# Side-chain replacements in a minibinder against a Cys-tRNA deacylase

The target was the Cys-tRNA(Pro)/Cys-tRNA(Cys) deacylase from Actinomycetes.

Target sequence: MVGRSTPATALLDANGIPYRLHGYDHRKGTRSYGAEAVEQLGVPAARVLKTLVALVDGSPVTAVLAVERELAPKALARARHGRRAVLADSSTAQRRTGYHLGAVSPLARKTSMPLVLDSAATEFDTVYVSAGRRGLEIELAPSALRELTGASTASISR

Starting binder sequence: MTNSEYKKAFLKYFKKQYGGKLPIKDKEFEKMIDKLLSEGGDLFEKFEKIKEYMKKNKEKFKKLQ

Here is the predicted structure of the unmutated complex.
Amino acid sequence: MVGRSTPATALLDANGIPYRLHGYDHRKGTRSYGAEAVEQLGVPAARVLKTLVALVDGSPVTAVLAVERELAPKALARARHGRRAVLADSSTAQRRTGYHLGAVSPLARKTSMPLVLDSAATEFDTVYVSAGRRGLEIELAPSALRELTGASTASISR
Amino acid sequence: MTNSEYKKAFLKYFKKQYGGKLPIKDKEFEKMIDKLLSEGGDLFEKFEKIKEYMKKNKEKFKKLQ
Repeated sequence: MVGRSTPATALLDANGIPYRLHGYDHRKGTRSYGAEAVEQLGVPAARVLKTLVALVDGSPVTAVLAVERELAPKALARARHGRRAVLADSSTAQRRTGYHLGAVSPLARKTSMPLVLDSAATEFDTVYVSAGRRGLEIELAPSALRELTGASTASISR
Repeated sequence: MTNSEYKKAFLKYFKKQYGGKLPIKDKEFEKMIDKLLSEGGDLFEKFEKIKEYMKKNKEKFKKLQ
């Protein structure tokens, strides 16, 4: 049944990758989409990941890290063998990924770009990432995320 | 992923969901995916429209049988 499928879950299904899909009713006016996901899912915050777009020397890179952590720009730049990393503005992030703010999925991104998964996330059997809609989360192994996306791992959070 | 990789993956996914064959021509589906990936806007919402289109075509075909 295709009813709850998303670009991300269709990609996972096509590649035979196990995952679980978790839905909750997203509340309008939420200030922190990551905090809402943690609260509604009832899971440790360290397992709930956010997906950010940064520019490393002007080249777009996706960074995936726990919602409770902050991206460390110098560490991301180093991981990409660049000099400087800055967060992309919201319009660039949306255009490159094809998703709205607060619903960016690391899976099925519209534009091919490198992905760096924060090494802290690899400590867990499963992690949660957006399915591309607010209130819809994909639970999967970090190794599956890396395999599908070609992600490298590095310590990129503080 | 490249556009070609997305088309292959989505085609495989939808064919599996519809018992091995799409309710529309494969070439028509591929054009829909090309449009999905090339146009601005929300990828999730456009994918929902593709799912709706596929459902409508399957239901129409069943009614004619």

All structures and binding effects described here were computed, and only experiments could confirm them.

## Trial 1: L36M

Upon the L36M replacement, the complex was predicted to form more readily. Binder position 36, in helix 2, only grazed target Lys110 as either leucine or methionine, so the contacts did not explain the gain. The variant became the parent, the best design so far and the base for further replacements.

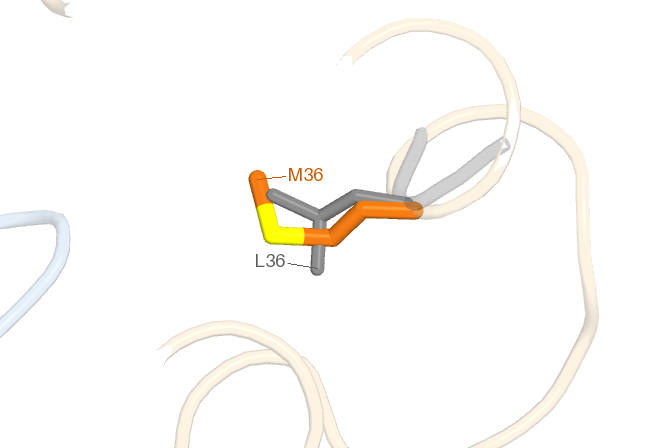
L36M, with the old side chain gray and the new one orange; target residues, blue in close-ups, are too distant to appear here. Dashes in these pictures mark polar contacts in a single prediction; some don't hold up in repeat predictions, and the text doesn't count them.

## Trial 2: F10Y

Predicted binding strength for the F10Y variant was lower than for the parent. In helix 1, binder Phe10 rested against target Pro7, Ala10 and Leu11. Tyrosine kept those contacts and added a hydrogen bond to the Pro7 backbone. The contacts offered no clear reason for the loss, but an extra hydrogen bond evidently did not guarantee improvement. Phe10 stayed.

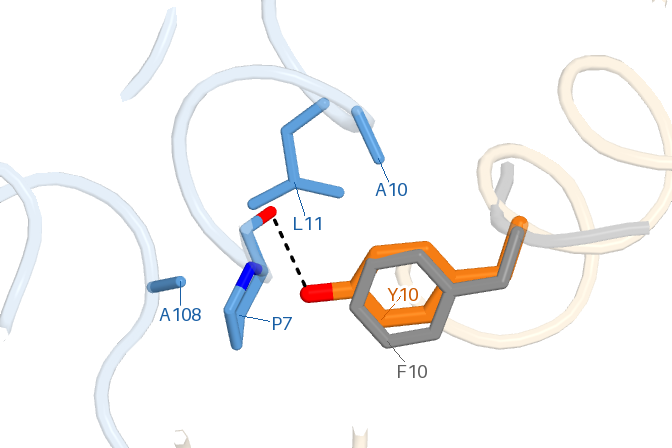
F10Y beside target Pro7, Ala10, Leu11 and Ala108.

## Trial 3: Y13F

In the predictions, Y13F appeared to boost binding. Binder Tyr13, in helix 1, lay against target Val2, Ser5, Ala10 and Asp13 and hydrogen-bonded to Ser5. Phenylalanine gave up that bond and the Val2 contact but kept the rest. A hydroxyl must shed water to enter an interface, and here its bond may not have repaid that cost. Phe13 was carried forward.

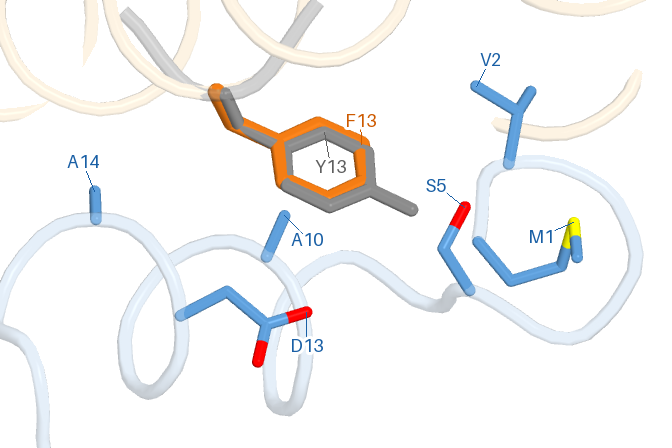
Y13F with target Val2, Ser5, Ala10 and Asp13.

## Trial 4: F44D

After F44D, computed affinity held about steady. Binder Phe44, in helix 3, contacted target Thr6, Gly132 and Arg133. Aspartate kept only Arg133, forming a salt bridge with it, and binder Glu48 also paired with that arginine. Charge attraction may have offset the lost aromatic packing in this parent. The replacement was not kept.

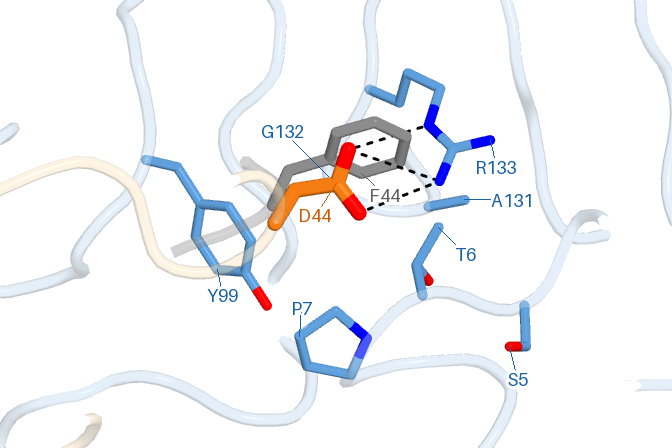
F44D near target Thr6, Gly132 and Arg133.

## Trial 5: K46Q

In this binder, K46Q did not appreciably alter predicted binding. Binder Lys46, in helix 3, had no lasting target contact, whereas glutamine hydrogen-bonded to target Lys110. A neutral amide suits a neighboring lysine, but the accompanying losses, including the bond from the binder's Glu39 backbone to Lys110, may have cancelled any benefit. The parent was unchanged.

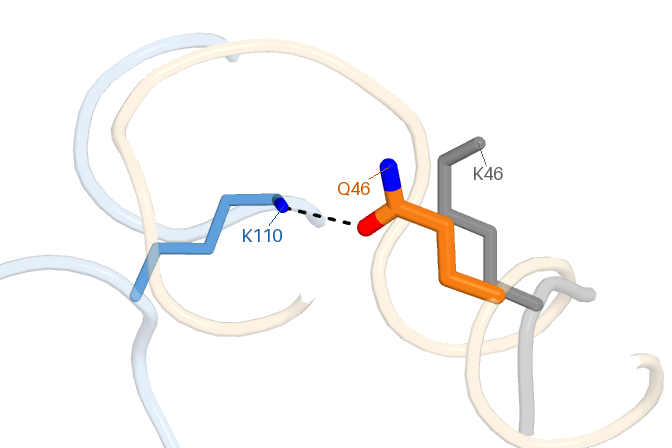
K46Q next to target Lys110.

## Trial 6: F13V

With F13V, the modelled complex formed less readily. Valine still touched target Ala10 and Asp13 but exchanged Ser5 for Ala14, while binder Phe47 lost its contact with target Ala10. The short, branched side chain probably covered this surface less well than a ring, and valine is also less favorable in helices. Phe13 was retained.

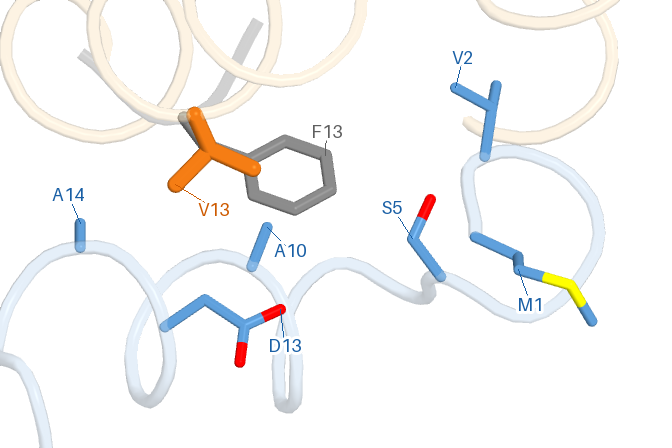
F13V with target Ser5, Ala10, Asp13 and Ala14.

## Trial 7: Y6Q, F10Y, K46Q and K55I

Computed binding strength for the variant combining Y6Q, F10Y, K46Q and K55I was higher than for the parent. In helix 1, binder Gln6 preserved tyrosine's contact with target Leu11 and its hydrogen bond to the Arg109 backbone, but lost Ala108. Binder Tyr10 reached target Leu11 as well as Pro7 and Ala10. In helix 3, binder Gln46 bonded to target Lys110, while position 55 had no regular partner before or after. The backbones of binder Met36 and Gly41 also gained bonds to Lys110.

No single replacement could take the credit: alone, F10Y had been unfavorable and K46Q neutral, and the others had not been isolated. All four entered the new parent.

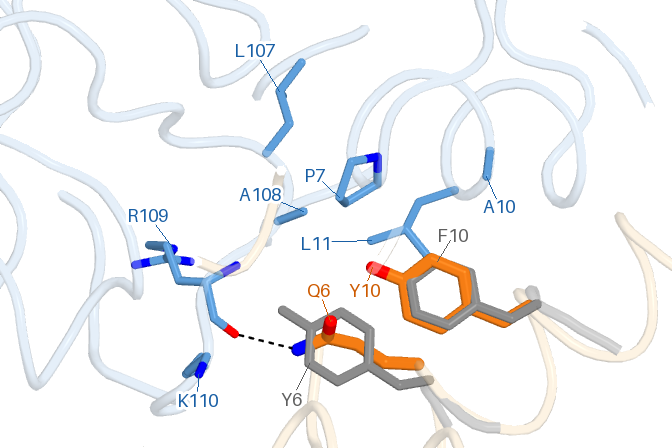
F10Y and Y6Q with target Pro7, Ala10, Leu11, Ala108 and Arg109.

## Trial 8: K25P

By the calculations, K25P appeared to be neutral. Neither lysine nor proline at this binder loop position engaged the target, and the loop seemed to tolerate the more rigid residue. Elsewhere, hydrogen bonds to target Lys110 shifted among binder residues without evident benefit. The parent kept Lys25.

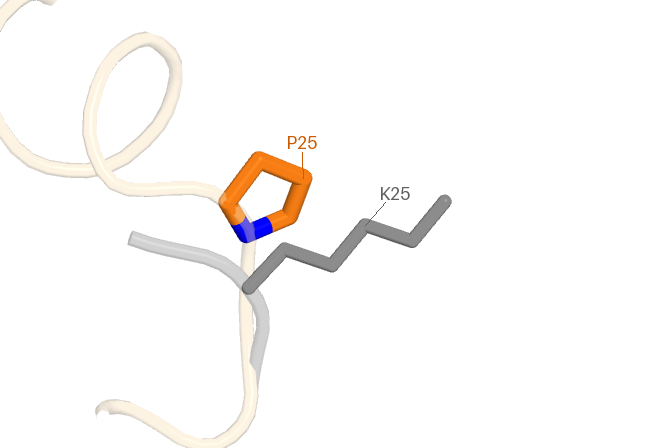
K25P, with no target residue near enough to show.

## Trial 9: F44D

As a result of F44D in the current parent, predicted affinity decreased sharply. Binder Phe44 had packed against target Thr6, Gly132, Arg133 and Leu136, and the variant could not be placed reliably on the target. The same replacement had been neutral in trial 4, when the ring lacked the Leu136 contact, so this parent may have depended more on it. Phe44 stayed.

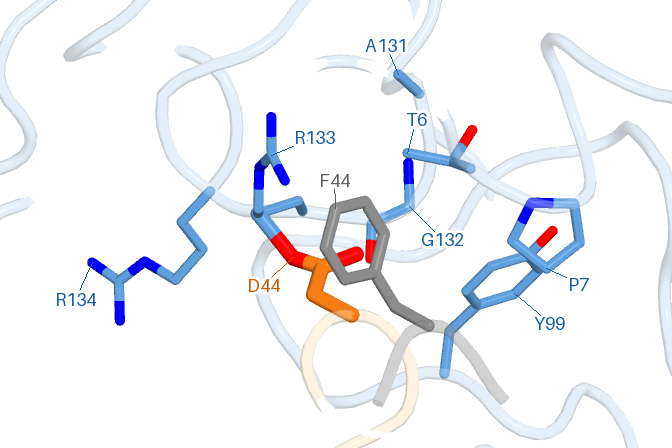
F44D with target Thr6, Tyr99, Gly132 and Arg133.

## Trial 10: M54W

In this binder, M54W reduced predicted binding. Binder Met54, in helix 3, made no persistent target contact, while the larger tryptophan reached target Val2. However, binder Phe44 lost target Leu136, and the backbones of binder Glu39 and Gly41 released target Lys110. The bulky ring may have shifted the interface at a cost that new contacts, including a salt bridge from Glu39 to target Arg95, did not cover. It was discarded.

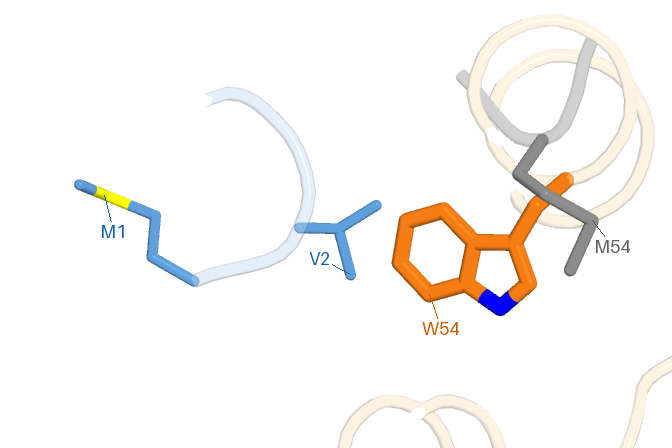
M54W beside target Met1 and Val2.

## Trial 11: F14I, D42P, F44H and F47H

Upon combining F14I, D42P, F44H and F47H, the complex was predicted to form far less readily, and no dependable arrangement emerged. In the parent, Phe14 had no stable target contact, loop residue Asp42 hydrogen-bonded to target His100, and Phe44 covered the patch around target Arg133. Binder Phe47 lay across target Ser5, Thr6, Pro7 and Ala10. More polar rings and a stiffened loop were plausible causes, but could not be separated. None was kept.

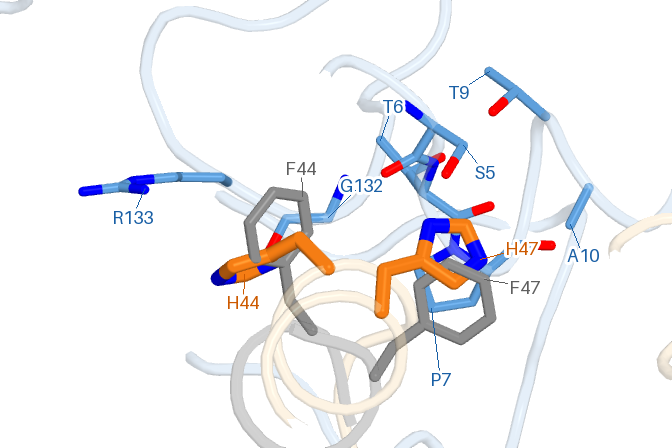
F44H and F47H, overlaid on the parent's pose, with target Ser5, Thr6, Pro7 and Arg133.

## Trial 12: Y18F

Modelled binding strength for the Y18F variant seemed level with the parent. Binder Tyr18, in helix 1, had no consistent target partner, whereas phenylalanine touched target Val2, as did binder Ile55. As in trial 10, extra contact with this loop residue at the target's N-terminus brought no net gain. Tyr18 remained.

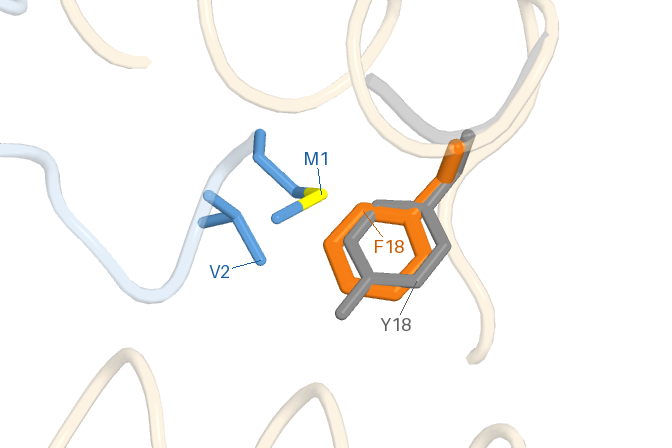
Y18F near target Met1 and Val2.

## Trial 13: M1Q, Y10I, F13L and L43I

In the calculations, M1Q, Y10I, F13L and L43I together appeared to compromise binding severely. The variant's position was too uncertain to assign contacts. In the parent, Met1, Tyr10 and Phe13 all leaned on the target's first helix, and Leu43 sat among target Pro7, Gly98, Tyr99, Ala108 and Lys110. Three replacements were still hydrophobic, suggesting that shape might matter too, though none could be blamed individually. The parent stood.

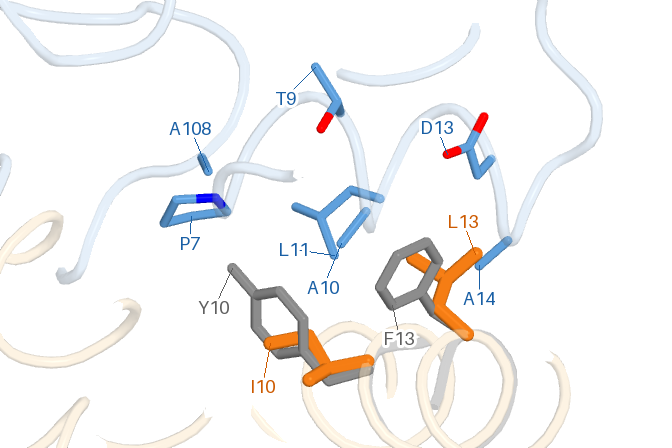
F13L and Y10I, overlaid on the parent's pose, with target Pro7, Ala10, Leu11 and Asp13.

## Trial 14: L43K

As a result of L43K, computed affinity fell steeply. Besides its packing, binder Leu43 in helix 3 had made a backbone-to-backbone hydrogen bond with target Gly98. The variant docked differently, with lysine touching target Pro18 and bonding to the Tyr19 backbone. The original site probably could not accommodate a buried positive charge, particularly beside target Lys110. Leu43 was retained.

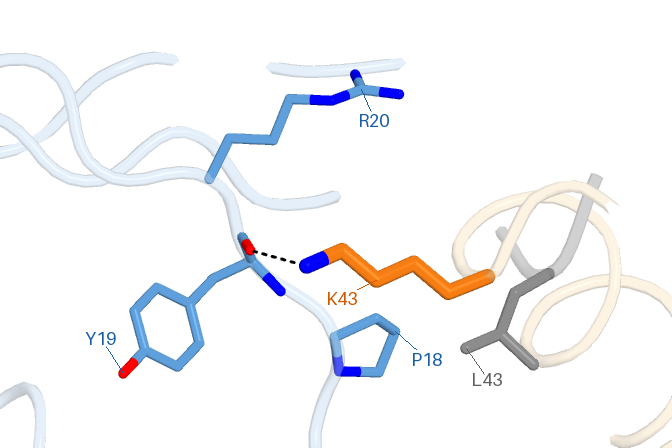
L43K, with the parent overlaid on the variant's pose, near target Pro18, Tyr19 and Arg20.

## Trial 15: Q6R

In this binder, Q6R weakened predicted binding. Arginine kept glutamine's hydrogen bond to the target's Arg109 backbone and added one to that of Ala108. However, neither it nor binder Tyr10 now rested on target Leu11, which both tyrosine and glutamine at position 6 had touched. That nonpolar contact may have been worth more than the added bond. Gln6 stayed.

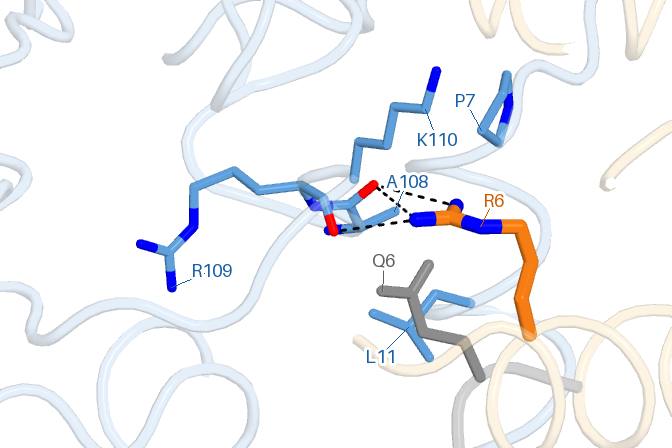
Q6R with target Leu11, Ala108 and Arg109.

## Trial 16: N3E, A9L, Y10F and F44D

With N3E, A9L, Y10F and F44D, the modelled complex formed much less readily. In helix 1, binder Glu3 lost asparagine's faint contact with target Lys110, Leu9 settled on target Leu11 where alanine had only brushed it, and Phe10 retained only target Pro7. Binder Asp44 traded the ring's packing for a salt bridge with target Arg133. F44D alone had been very damaging in this parent, making it the likeliest cause. The set was dropped.

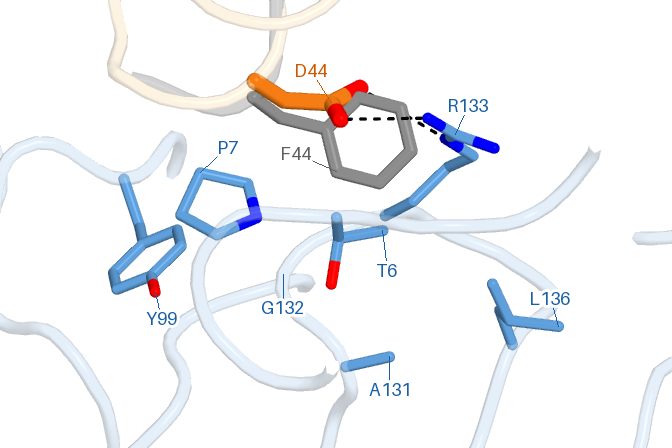
F44D among target Thr6, Gly132, Arg133 and Leu136.

## Trial 17: I50E

By the predictions, I50E appeared to impair binding greatly, leaving no trustworthy placement on the target. Binder Ile50, in helix 3, had no sustained target contact, so lost contacts could not explain this. It may instead have supported the binder's own hydrophobic core, where a charge would be disruptive. Ile50 was kept.

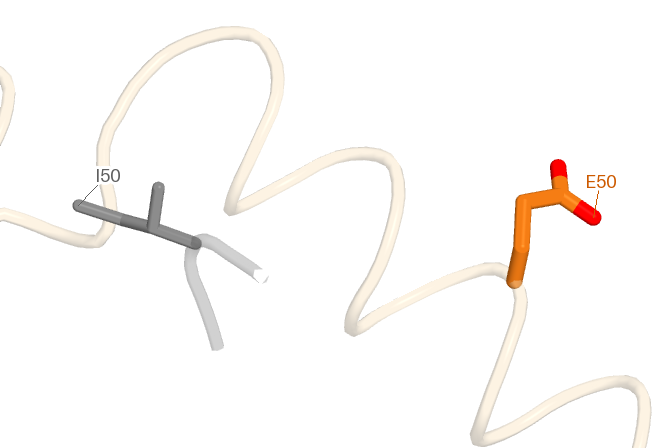
I50E overlaid on the parent's pose, with no target residue close enough to show.

## Trial 18: D42T

Following D42T, expected affinity dropped markedly. Binder Asp42, in the loop before helix 3, had hydrogen-bonded to target His100. Threonine found no lasting partner, and the binder adopted another pose. Aspartate often caps the start of a helix, so it may have both engaged His100 and positioned binder Leu43 and Phe44. The parent was unchanged.

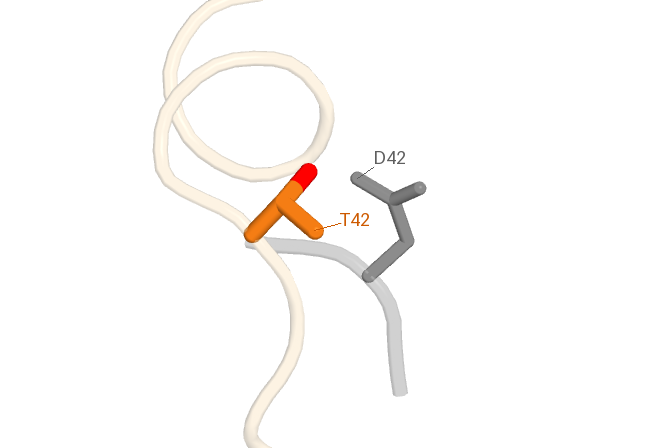
D42T, with the parent overlaid on the variant's pose and no target residue in range.

## Trial 19: F13Y

In this binder, F13Y left predicted binding essentially unaltered. Tyrosine restored the hydrogen bond to target Ser5, and both rings covered target Val2, Ser5, Ala10 and Asp13. Together with trials 3 and 6, this suggested that the ring mattered, while the hydroxyl was neutral or costly depending on the parent. Phe13 remained.

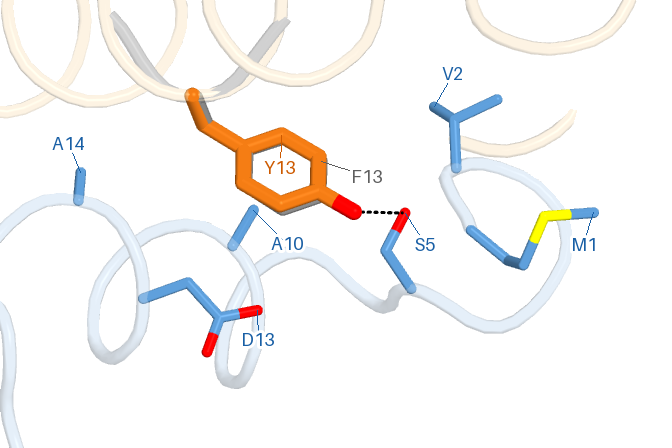
F13Y beside target Val2, Ser5, Ala10 and Asp13.

## What the target wanted from a binder

The best design came from trial 7 and carried Y6Q, F10Y, Y13F, L36M, K46Q and K55I. It was predicted to bind far better than the starting binder, with a confidently modelled interface.

Final binder sequence: MTNSEQKKAYLKFFKKQYGGKLPIKDKEFEKMIDKMLSEGGDLFEQFEKIKEYMIKNKEKFKKLQ

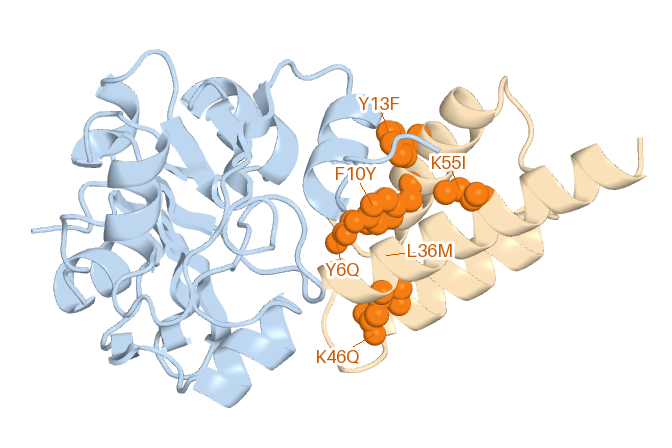
The final complex, with the target pale blue, the binder pale orange and side chains that differ from the start as orange spheres.

The predictions favored broad, mostly nonpolar coverage of the target from Ser5 to Asp13, supplied by aromatic rings at binder positions 10, 13 and 47. Position 6 fared better with glutamine, which touched target Leu11 while bonding to the Arg109 backbone, than with arginine.

The start of binder helix 3 was especially sensitive. There the predictions favored Asp42 facing target His100, Leu43 against target Pro7, Gly98 and Tyr99, and Phe44 against target Arg133 and Leu136. Further along, hydrophobic Ile50 probably supported the binder's fold. Binder Gln46 and nearby backbone groups offered neutral hydrogen-bond partners to target Lys110.

The predictions disfavored lysine at binder position 43, glutamate at 50, threonine at 42, valine at 13, tryptophan at 54 and, in the final design, aspartate at 44. Trading established packing for new polar contacts generally brought no predicted gain, and a replacement tolerated in one parent needed testing again in the next.